An arginine on a loop of the target stood out in the starting complex, held among tyrosines and glutamates from both chains of an antibody Fv. The target was a DUF2283 domain-containing protein from Actinomycetes, or possibly one domain of it. All structures and effects reported here are a structural model's predictions, plausible but never measured.

Target: MRVTFDAEDNVGYIHFVEEPMPDRSARRIVAEDERGSAVVLDFDGEGRLIGVELLSARRQLHPDLLGTADRVG

Starting design: VH: QVQLQQSGTELMRPGASVKISCKAFGYTFTDFTINWMKQRPGQGLDWIGYINPFFILTTNNRKFKGKATLTVDRSSSTAYMELSSLTSEDSAVYYCARGYYVTLEFDYWGQGTLVTVSA VL: DIVLTQSPTYLAVSLGQRATISCRASESVKGIYGNSLHWYQQKPGQPPKLLIYRASDLESGIPARFSGSGSRTDFTLTINPVETDDVATYYCQQSWLSKVTFGSGTKLEIK

Folding the sequences together gives this model.
Amino acid sequence: MRVTFDAEDNVGYIHFVEEPMPDRSARRIVAEDERGSAVVLDFDGEGRLIGVELLSARRQLHPDLLGTADRVG
Amino acid sequence: QVQLQQSGTELMRPGASVKISCKAFGYTFTDFTINWMKQRPGQGLDWIGYINPFFILTTNNRKFKGKATLTVDRSSSTAYMELSSLTSEDSAVYYCARGYYVTLEFDYWGQGTLVTVSA
Amino acid sequence: DIVLTQSPTYLAVSLGQRATISCRASESVKGIYGNSLHWYQQKPGQPPKLLIYRASDLESGIPARFSGSGSRTDFTLTINPVETDDVATYYCQQSWLSKVTFGSGTKLEIK
Repeated sequence: MRVTFDAEDNVGYIHFVEEPMPDRSARRIVAEDERGSAVVLDFDGEGRLIGVELLSARRQLHPDLLGTADRVG
Repeated sequence: QVQLQQSGTELMRPGASVKISCKAFGYTFTDFTINWMKQRPGQGLDWIGYINPFFILTTNNRKFKGKATLTVDRSSSTAYMELSSLTSEDSAVYYCARGYYVTLEFDYWGQGTLVTVSA
Repeated sequence: DIVLTQSPTYLAVSLGQRATISCRASESVKGIYGNSLHWYQQKPGQPPKLLIYRASDLESGIPARFSGSGSRTDFTLTINPVETDDVATYYCQQSWLSKVTFGSGTKLEIK
């Protein structure tokens, strides 16, 4: 499991597998937290969970988890 | 041969409800979303919402909350949109289109269903 | 909601020349799977036809004279060279976080 963080866009991603970029047949569920910020669940073509995207990462991720994230950008 | 077939033209009175069907052919129905768009004559496109047939989830544009109800029958590969409390503002062509889950581009569209609401 | 502003509203281009259509988004539409910005062609009495998806990917069966570019908020559809079959209205569409809006359209004419 790998966590990445784009500090410029404030986007975090929890990668459950090494291949985080699904093809056009992948599945997605978009949820919102209480403040309206998105939490996105990504699934492979068989409906198995492969990642979670956090669109307001500094607020949505526990600081300890965010602190371990690989910086991307 | 991917195809979406919509139900035919609807001539409706104000205050009535109408249910439009969109039957999918030539692909695995749960591999794509079904999206609904409204287009008034000579005007652009309004997205009404979508159905996620794999997880049986719907998302509606807030603009159409209370106006449009989206449902799906996976066994018949058919999506439905019901428009309630019709007014002249609902007179338009309505399209269904399949979309990819992740980025929701619409590669196949139905032929459109004309709904006309008159007194 | 993300607003898509297309320019110009009307475009007249000589046969064989380049047409350029702009789409500007009020917020970034770029995610980990690329830009959620797509281009369509619509002719009277027909549903829209997908041309370009994810800003720059050419849809199967679409001629290579159509191309897309841009990222985040600023996007361009290019038609080069323009042919008579290209007379139509063109729309951009975004789908950021599974919420869809369309641009207001650009009508292309041959001059």

Numbering is sequential along each chain. Binder residues are marked VH or VL, and unmarked residues belong to the target.

## VL Y33E

VL Y33, in CDR-L1, lay against M21, P22, R28 and D42. Changing it to glutamate seemed to raise predicted affinity, and this variant became the current lead. The glutamate formed a salt bridge with R28, which probably outweighed both the lost packing and the nearby negative charge of E53.

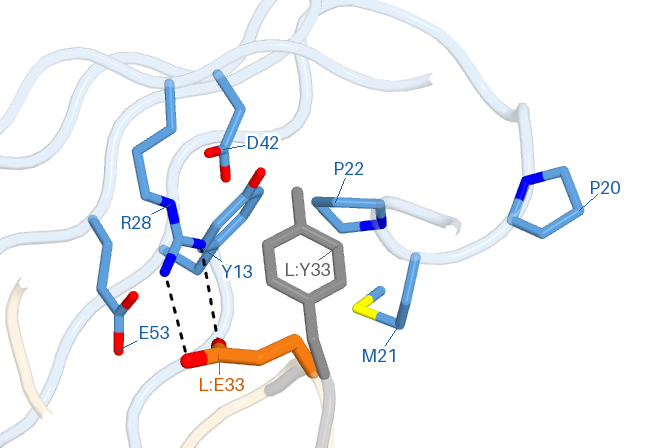
VL Y33E near R28 and E53, with the old side chain gray, the new one orange and target residues blue. Only one of the repeated predictions is pictured each time, with dashes for its possible hydrogen bonds; the text follows the consensus of the predictions, so the two can differ.

## VL I32Y and E33H

This variant changed VL I32, which touched Y13, together with VL E33, the partner of R28. Computed binding strength fell. The tyrosine reached Y13, H15, M21 and E53, and the histidine hydrogen-bonded to D42. Losing the R28 salt bridge may have cost more than these contacts returned, although the two effects were not separated.

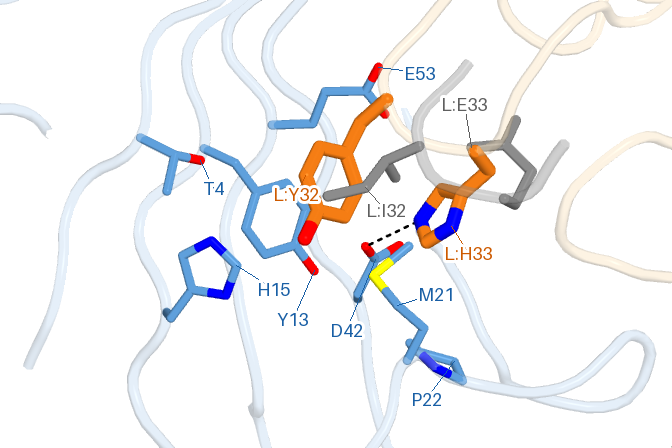
VL I32Y and E33H beside Y13, H15, D42 and E53.

## VL S36F

VL S36, in CDR-L1, had no stable target contact. Relative to the current lead, phenylalanine here weakened the modelled interaction. The ring only grazed R28, while VL E33 now lay near the like-charged D42, suggesting that added bulk disturbed the arrangement around the salt bridge.

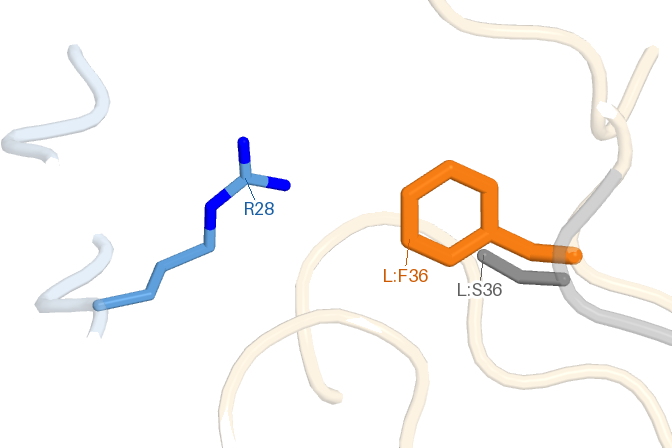
VL S36F near R28.

## VH N52D and VL W96I

VH N52, in CDR-H2, brushed R28 and I29, and VL W96, in CDR-L3, rested on L55. With aspartate and isoleucine in their respective places, the binder was predicted to bind more tightly, and both changes were carried forward. Each retained its contacts. Elsewhere, VL K30 paired with D9, and VL I32 gained packing and a backbone hydrogen bond with E53. CDR-L1 may have settled more closely, but neither change could be credited alone.

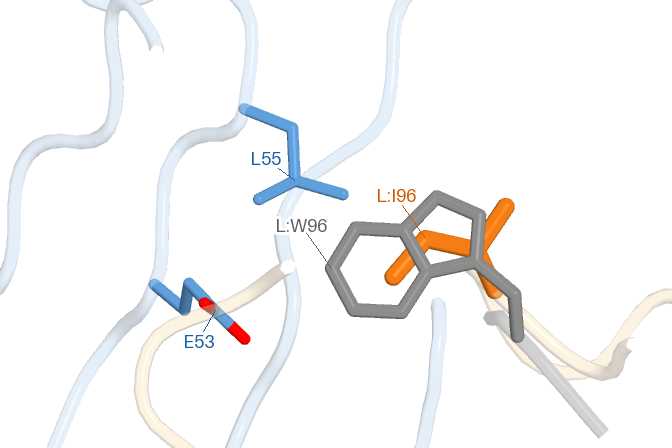
VL W96I near L55 and E53.

## VH D31Y and V102Y

Tyrosines replaced VH D31, which paired with R27 from CDR-H1, and VH V102, which touched A26 and R28 from CDR-H3. Together they seemed to leave predicted affinity far lower. No reliable binding geometry emerged, so the lost charge pair and the added bulk remained only possible causes.

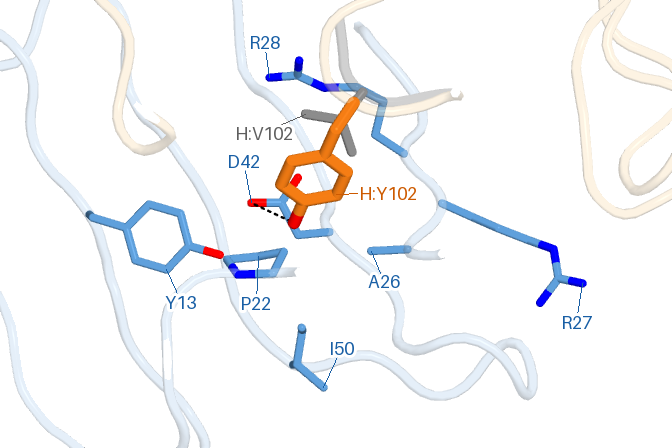
VH V102Y near A26, R27 and R28.

## VL E33H

Histidine replaced VL E33, the salt-bridge partner of R28, this time alone. For this variant, computed binding strength dropped sharply. The histidine touched P22 and hydrogen-bonded to R28 and D42, while the bridge from VL K30 to D9 disappeared. A largely neutral ring was apparently a poor substitute for a carboxylate facing arginine.

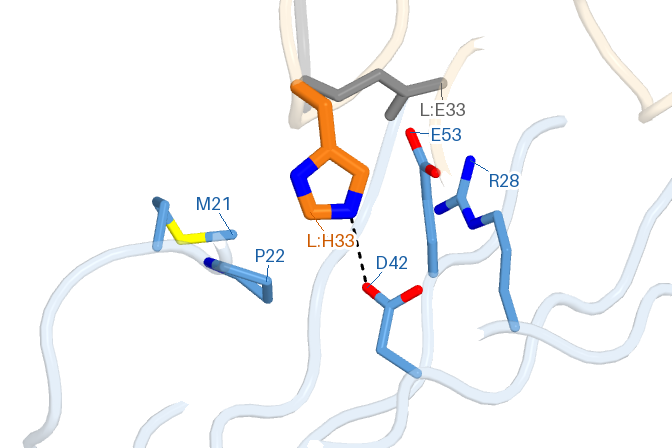
VL E33H near P22, R28 and D42.

## VL K99N

VL K99, in CDR-L3, formed a salt bridge with E32. Against the current lead, asparagine here made the predicted interaction much weaker. Shorter and uncharged, it found no lasting partner, and VL K30 also lost D9. The lysine's charge and reach were probably both useful.

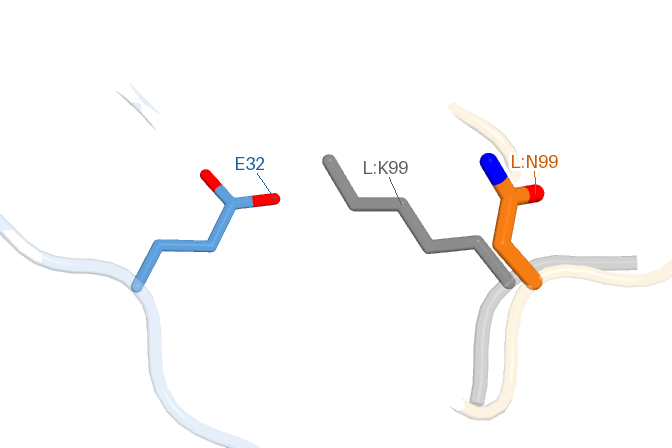
VL K99N near E32.

## VH Y100R and VL L97F

VH Y100, in CDR-H3, lay against R24, and VL L97, in CDR-L3, against A38 and L55. With arginine and phenylalanine respectively, the binder was expected to bind far less tightly. The complex could not be modelled with confidence. Repulsion from R24 or crowding near A38 could have been responsible.

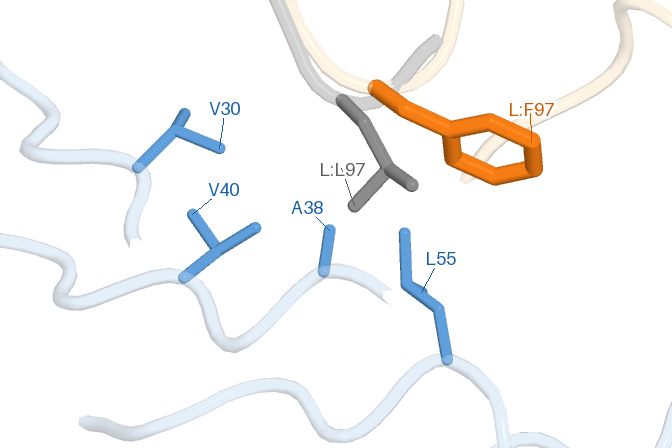
VL L97F among V30, A38, V40 and L55.

## VH Y100W

VH Y100, resting on R24, was next changed to tryptophan. This seemed to leave predicted affinity about where it was, and the current lead was retained. Tryptophan made the same contact, suggesting that either aromatic face could serve the arginine.

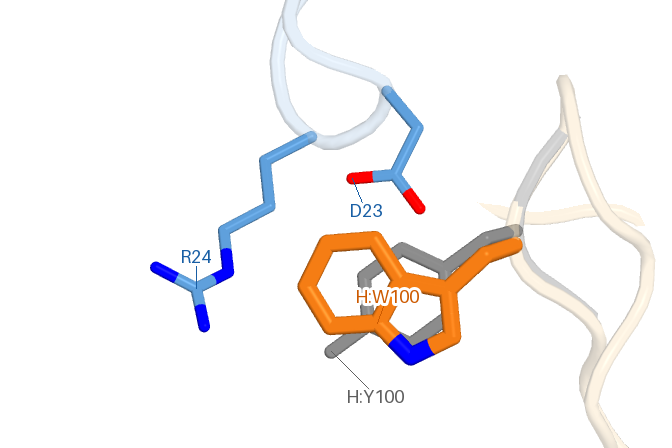
VH Y100W beside D23 and R24.

## VH F54E and VL E33V

Glutamate replaced VH F54, which covered R27 and G47 from CDR-H2, while valine replaced VL E33 opposite R28. Modelled binding strength shrank greatly. The new glutamate paired with R27, but the valine touched only P22, VH F55 lost F43 and VH L57 lost I29. The new bridge apparently could not repay the loss of the old one and of this hydrophobic packing.

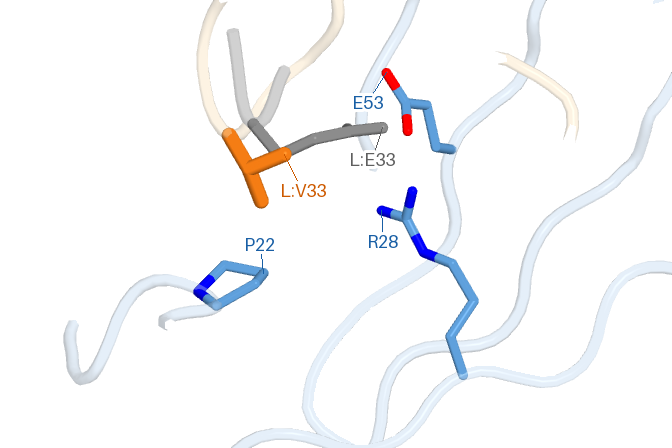
VL E33V near P22, R28 and E53.

## VH F55W and VL S28G

VH F55, which sat on I29 and F43, became tryptophan, and VL S28, a CDR-L1 residue without a steady partner, became glycine. Compared with the current lead, the computed interaction was far weaker. Tryptophan kept both neighbours and glycine gained none, so the contacts did not explain the decline.

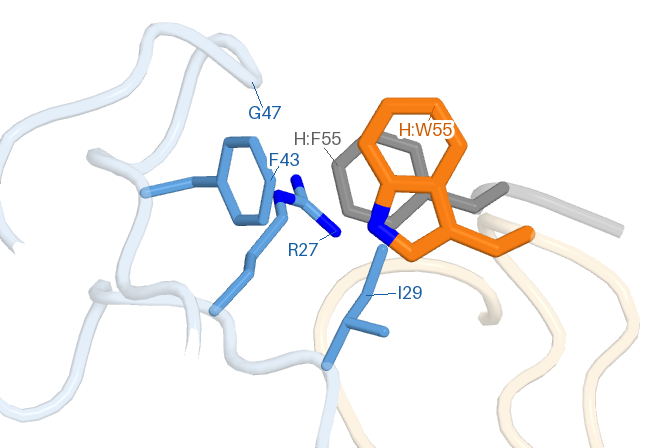
VH F55W beside I29 and F43.

## VH Y100F and VL E33Y

VH Y100, against R24, became phenylalanine, and VL E33, paired with R28, reverted to tyrosine. With these changes, the binder was predicted to bind less tightly. Phenylalanine still met R24, and tyrosine lay on M21 and R28. New polar contacts formed with D9 and D23, but VL I96 left L55. Loss of the R28 salt bridge was again a likely contributor.

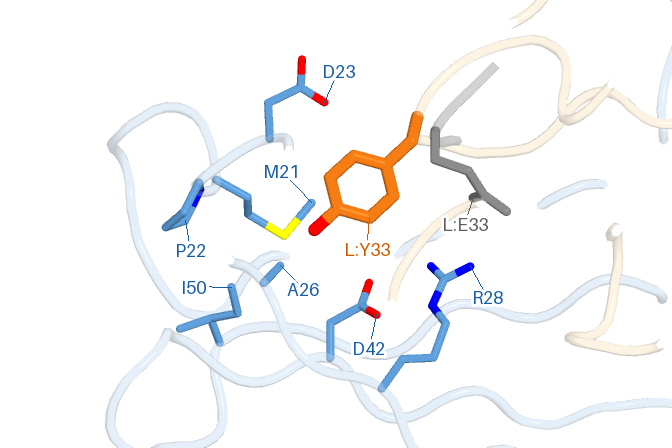
VL E33Y near M21 and R28.

## VL I32Y

In the current lead, VL I32 touched Y13, M21, P22 and E53, with a backbone hydrogen bond to E53. Tyrosine here seemed to raise predicted affinity, and this variant became the current lead. The larger ring preserved those contacts and added H15, probably covering the surface more fully. Its earlier pairing with VL E33H had therefore likely suffered from the histidine.

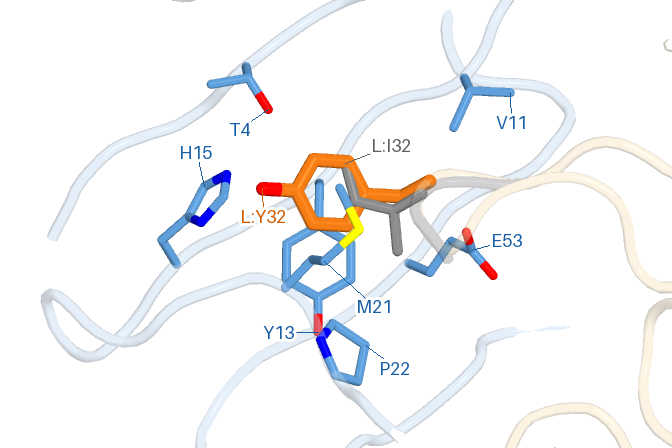
VL I32Y among Y13, H15, M21, P22 and E53.

## VH T103D

VH T103, a CDR-H3 residue with no consistent target contact, became aspartate. Computed binding strength held roughly steady, and the change was not adopted. The aspartate also found no partner, which probably explained its indifference, despite small shifts in VL contacts.

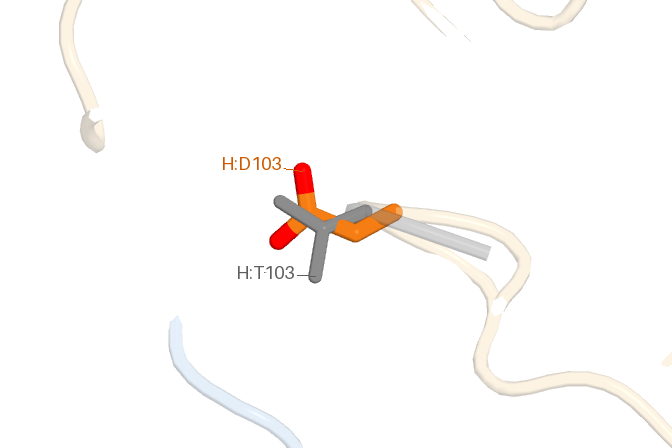
VH T103D, with no target residue close enough to be drawn.

## VH V102Y and VL S36F

Tyrosine replaced VH V102, which by now touched P22, A26 and R28, and phenylalanine replaced the unpartnered VL S36. Relative to the current lead, the predicted interaction weakened. The tyrosine spread to D23 and R24 and hydrogen-bonded to E53, while the phenylalanine met R28. VL E33, however, lost its bridge to R28, perhaps crowded out by one or both rings.

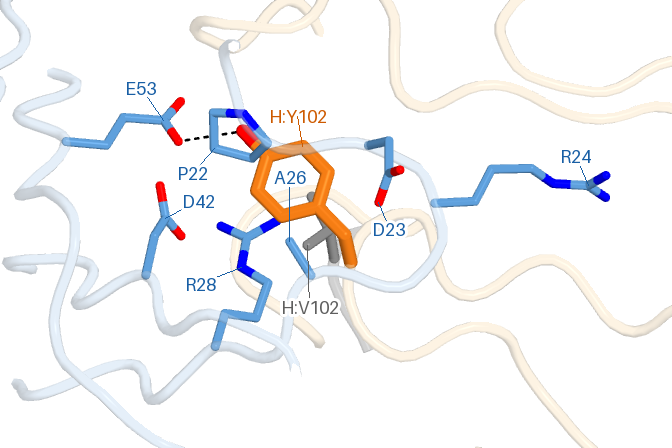
VH V102Y near P22, R24, A26, R28 and E53.

## VH F54T and V102Y

Threonine replaced VH F54, over R27 and G47, and tyrosine replaced VH V102, against P22, A26 and R28. With this pair, the binder was expected to bind much less tightly. Threonine hydrogen-bonded to R27 and tyrosine kept the valine's neighbours, but VH F55 lost F43 and VL Y32 lost P22. As with VH F54E, removing the ring may have loosened adjacent packing, although neither change was tested alone.

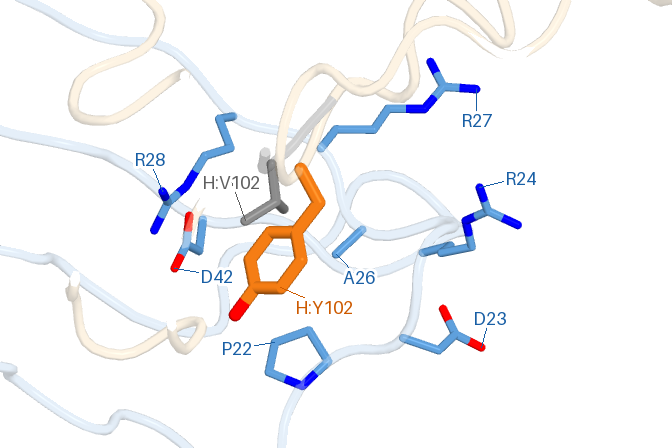
VH V102Y beside P22, A26 and R28.

## The resulting design and its site

The best design was the VL I32Y variant, which also carried VH N52D, VL Y33E and VL W96I. It was predicted to bind far better than the starting design, with moderate confidence in the modelled interface.

Final design: VH: QVQLQQSGTELMRPGASVKISCKAFGYTFTDFTINWMKQRPGQGLDWIGYIDPFFILTTNNRKFKGKATLTVDRSSSTAYMELSSLTSEDSAVYYCARGYYVTLEFDYWGQGTLVTVSA VL: DIVLTQSPTYLAVSLGQRATISCRASESVKGYEGNSLHWYQQKPGQPPKLLIYRASDLESGIPARFSGSGSRTDFTLTINPVETDDVATYYCQQSILSKVTFGSGTKLEIK

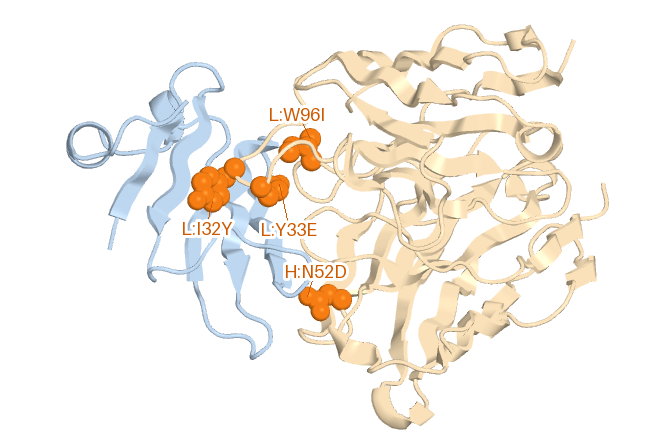
The final complex, with the target pale blue, the binder pale orange and the changed side chains as orange spheres.

The predictions favored charge pairing, most clearly a glutamate at VL 33 facing R28 and a lysine at VL 99 facing E32. They also favored tyrosine at VL 32, across Y13 and H15, and an aromatic ring at VH 100 against R24, where tyrosine and tryptophan fared alike. The final interface further relied on VH D31 at R27, VH E105 and VL E59 at R24, and VL K30 and VL R72 at D9. Its hydrophobic contacts came from VH F54, VH F55 and VH L57 around G47, I29 and F43, and from VL I96 and VL L97 at L55, though none of these contacts was tested in isolation.

The predictions argued against removing the charge at VL 33 or VL 99 and against a bulky ring at VL 36. On the weaker evidence of paired changes, they also disfavored tyrosine at VH 102 and polar residues at VH 54. Additional contacts did not appear to compensate when they came at the expense of the salt bridge to R28.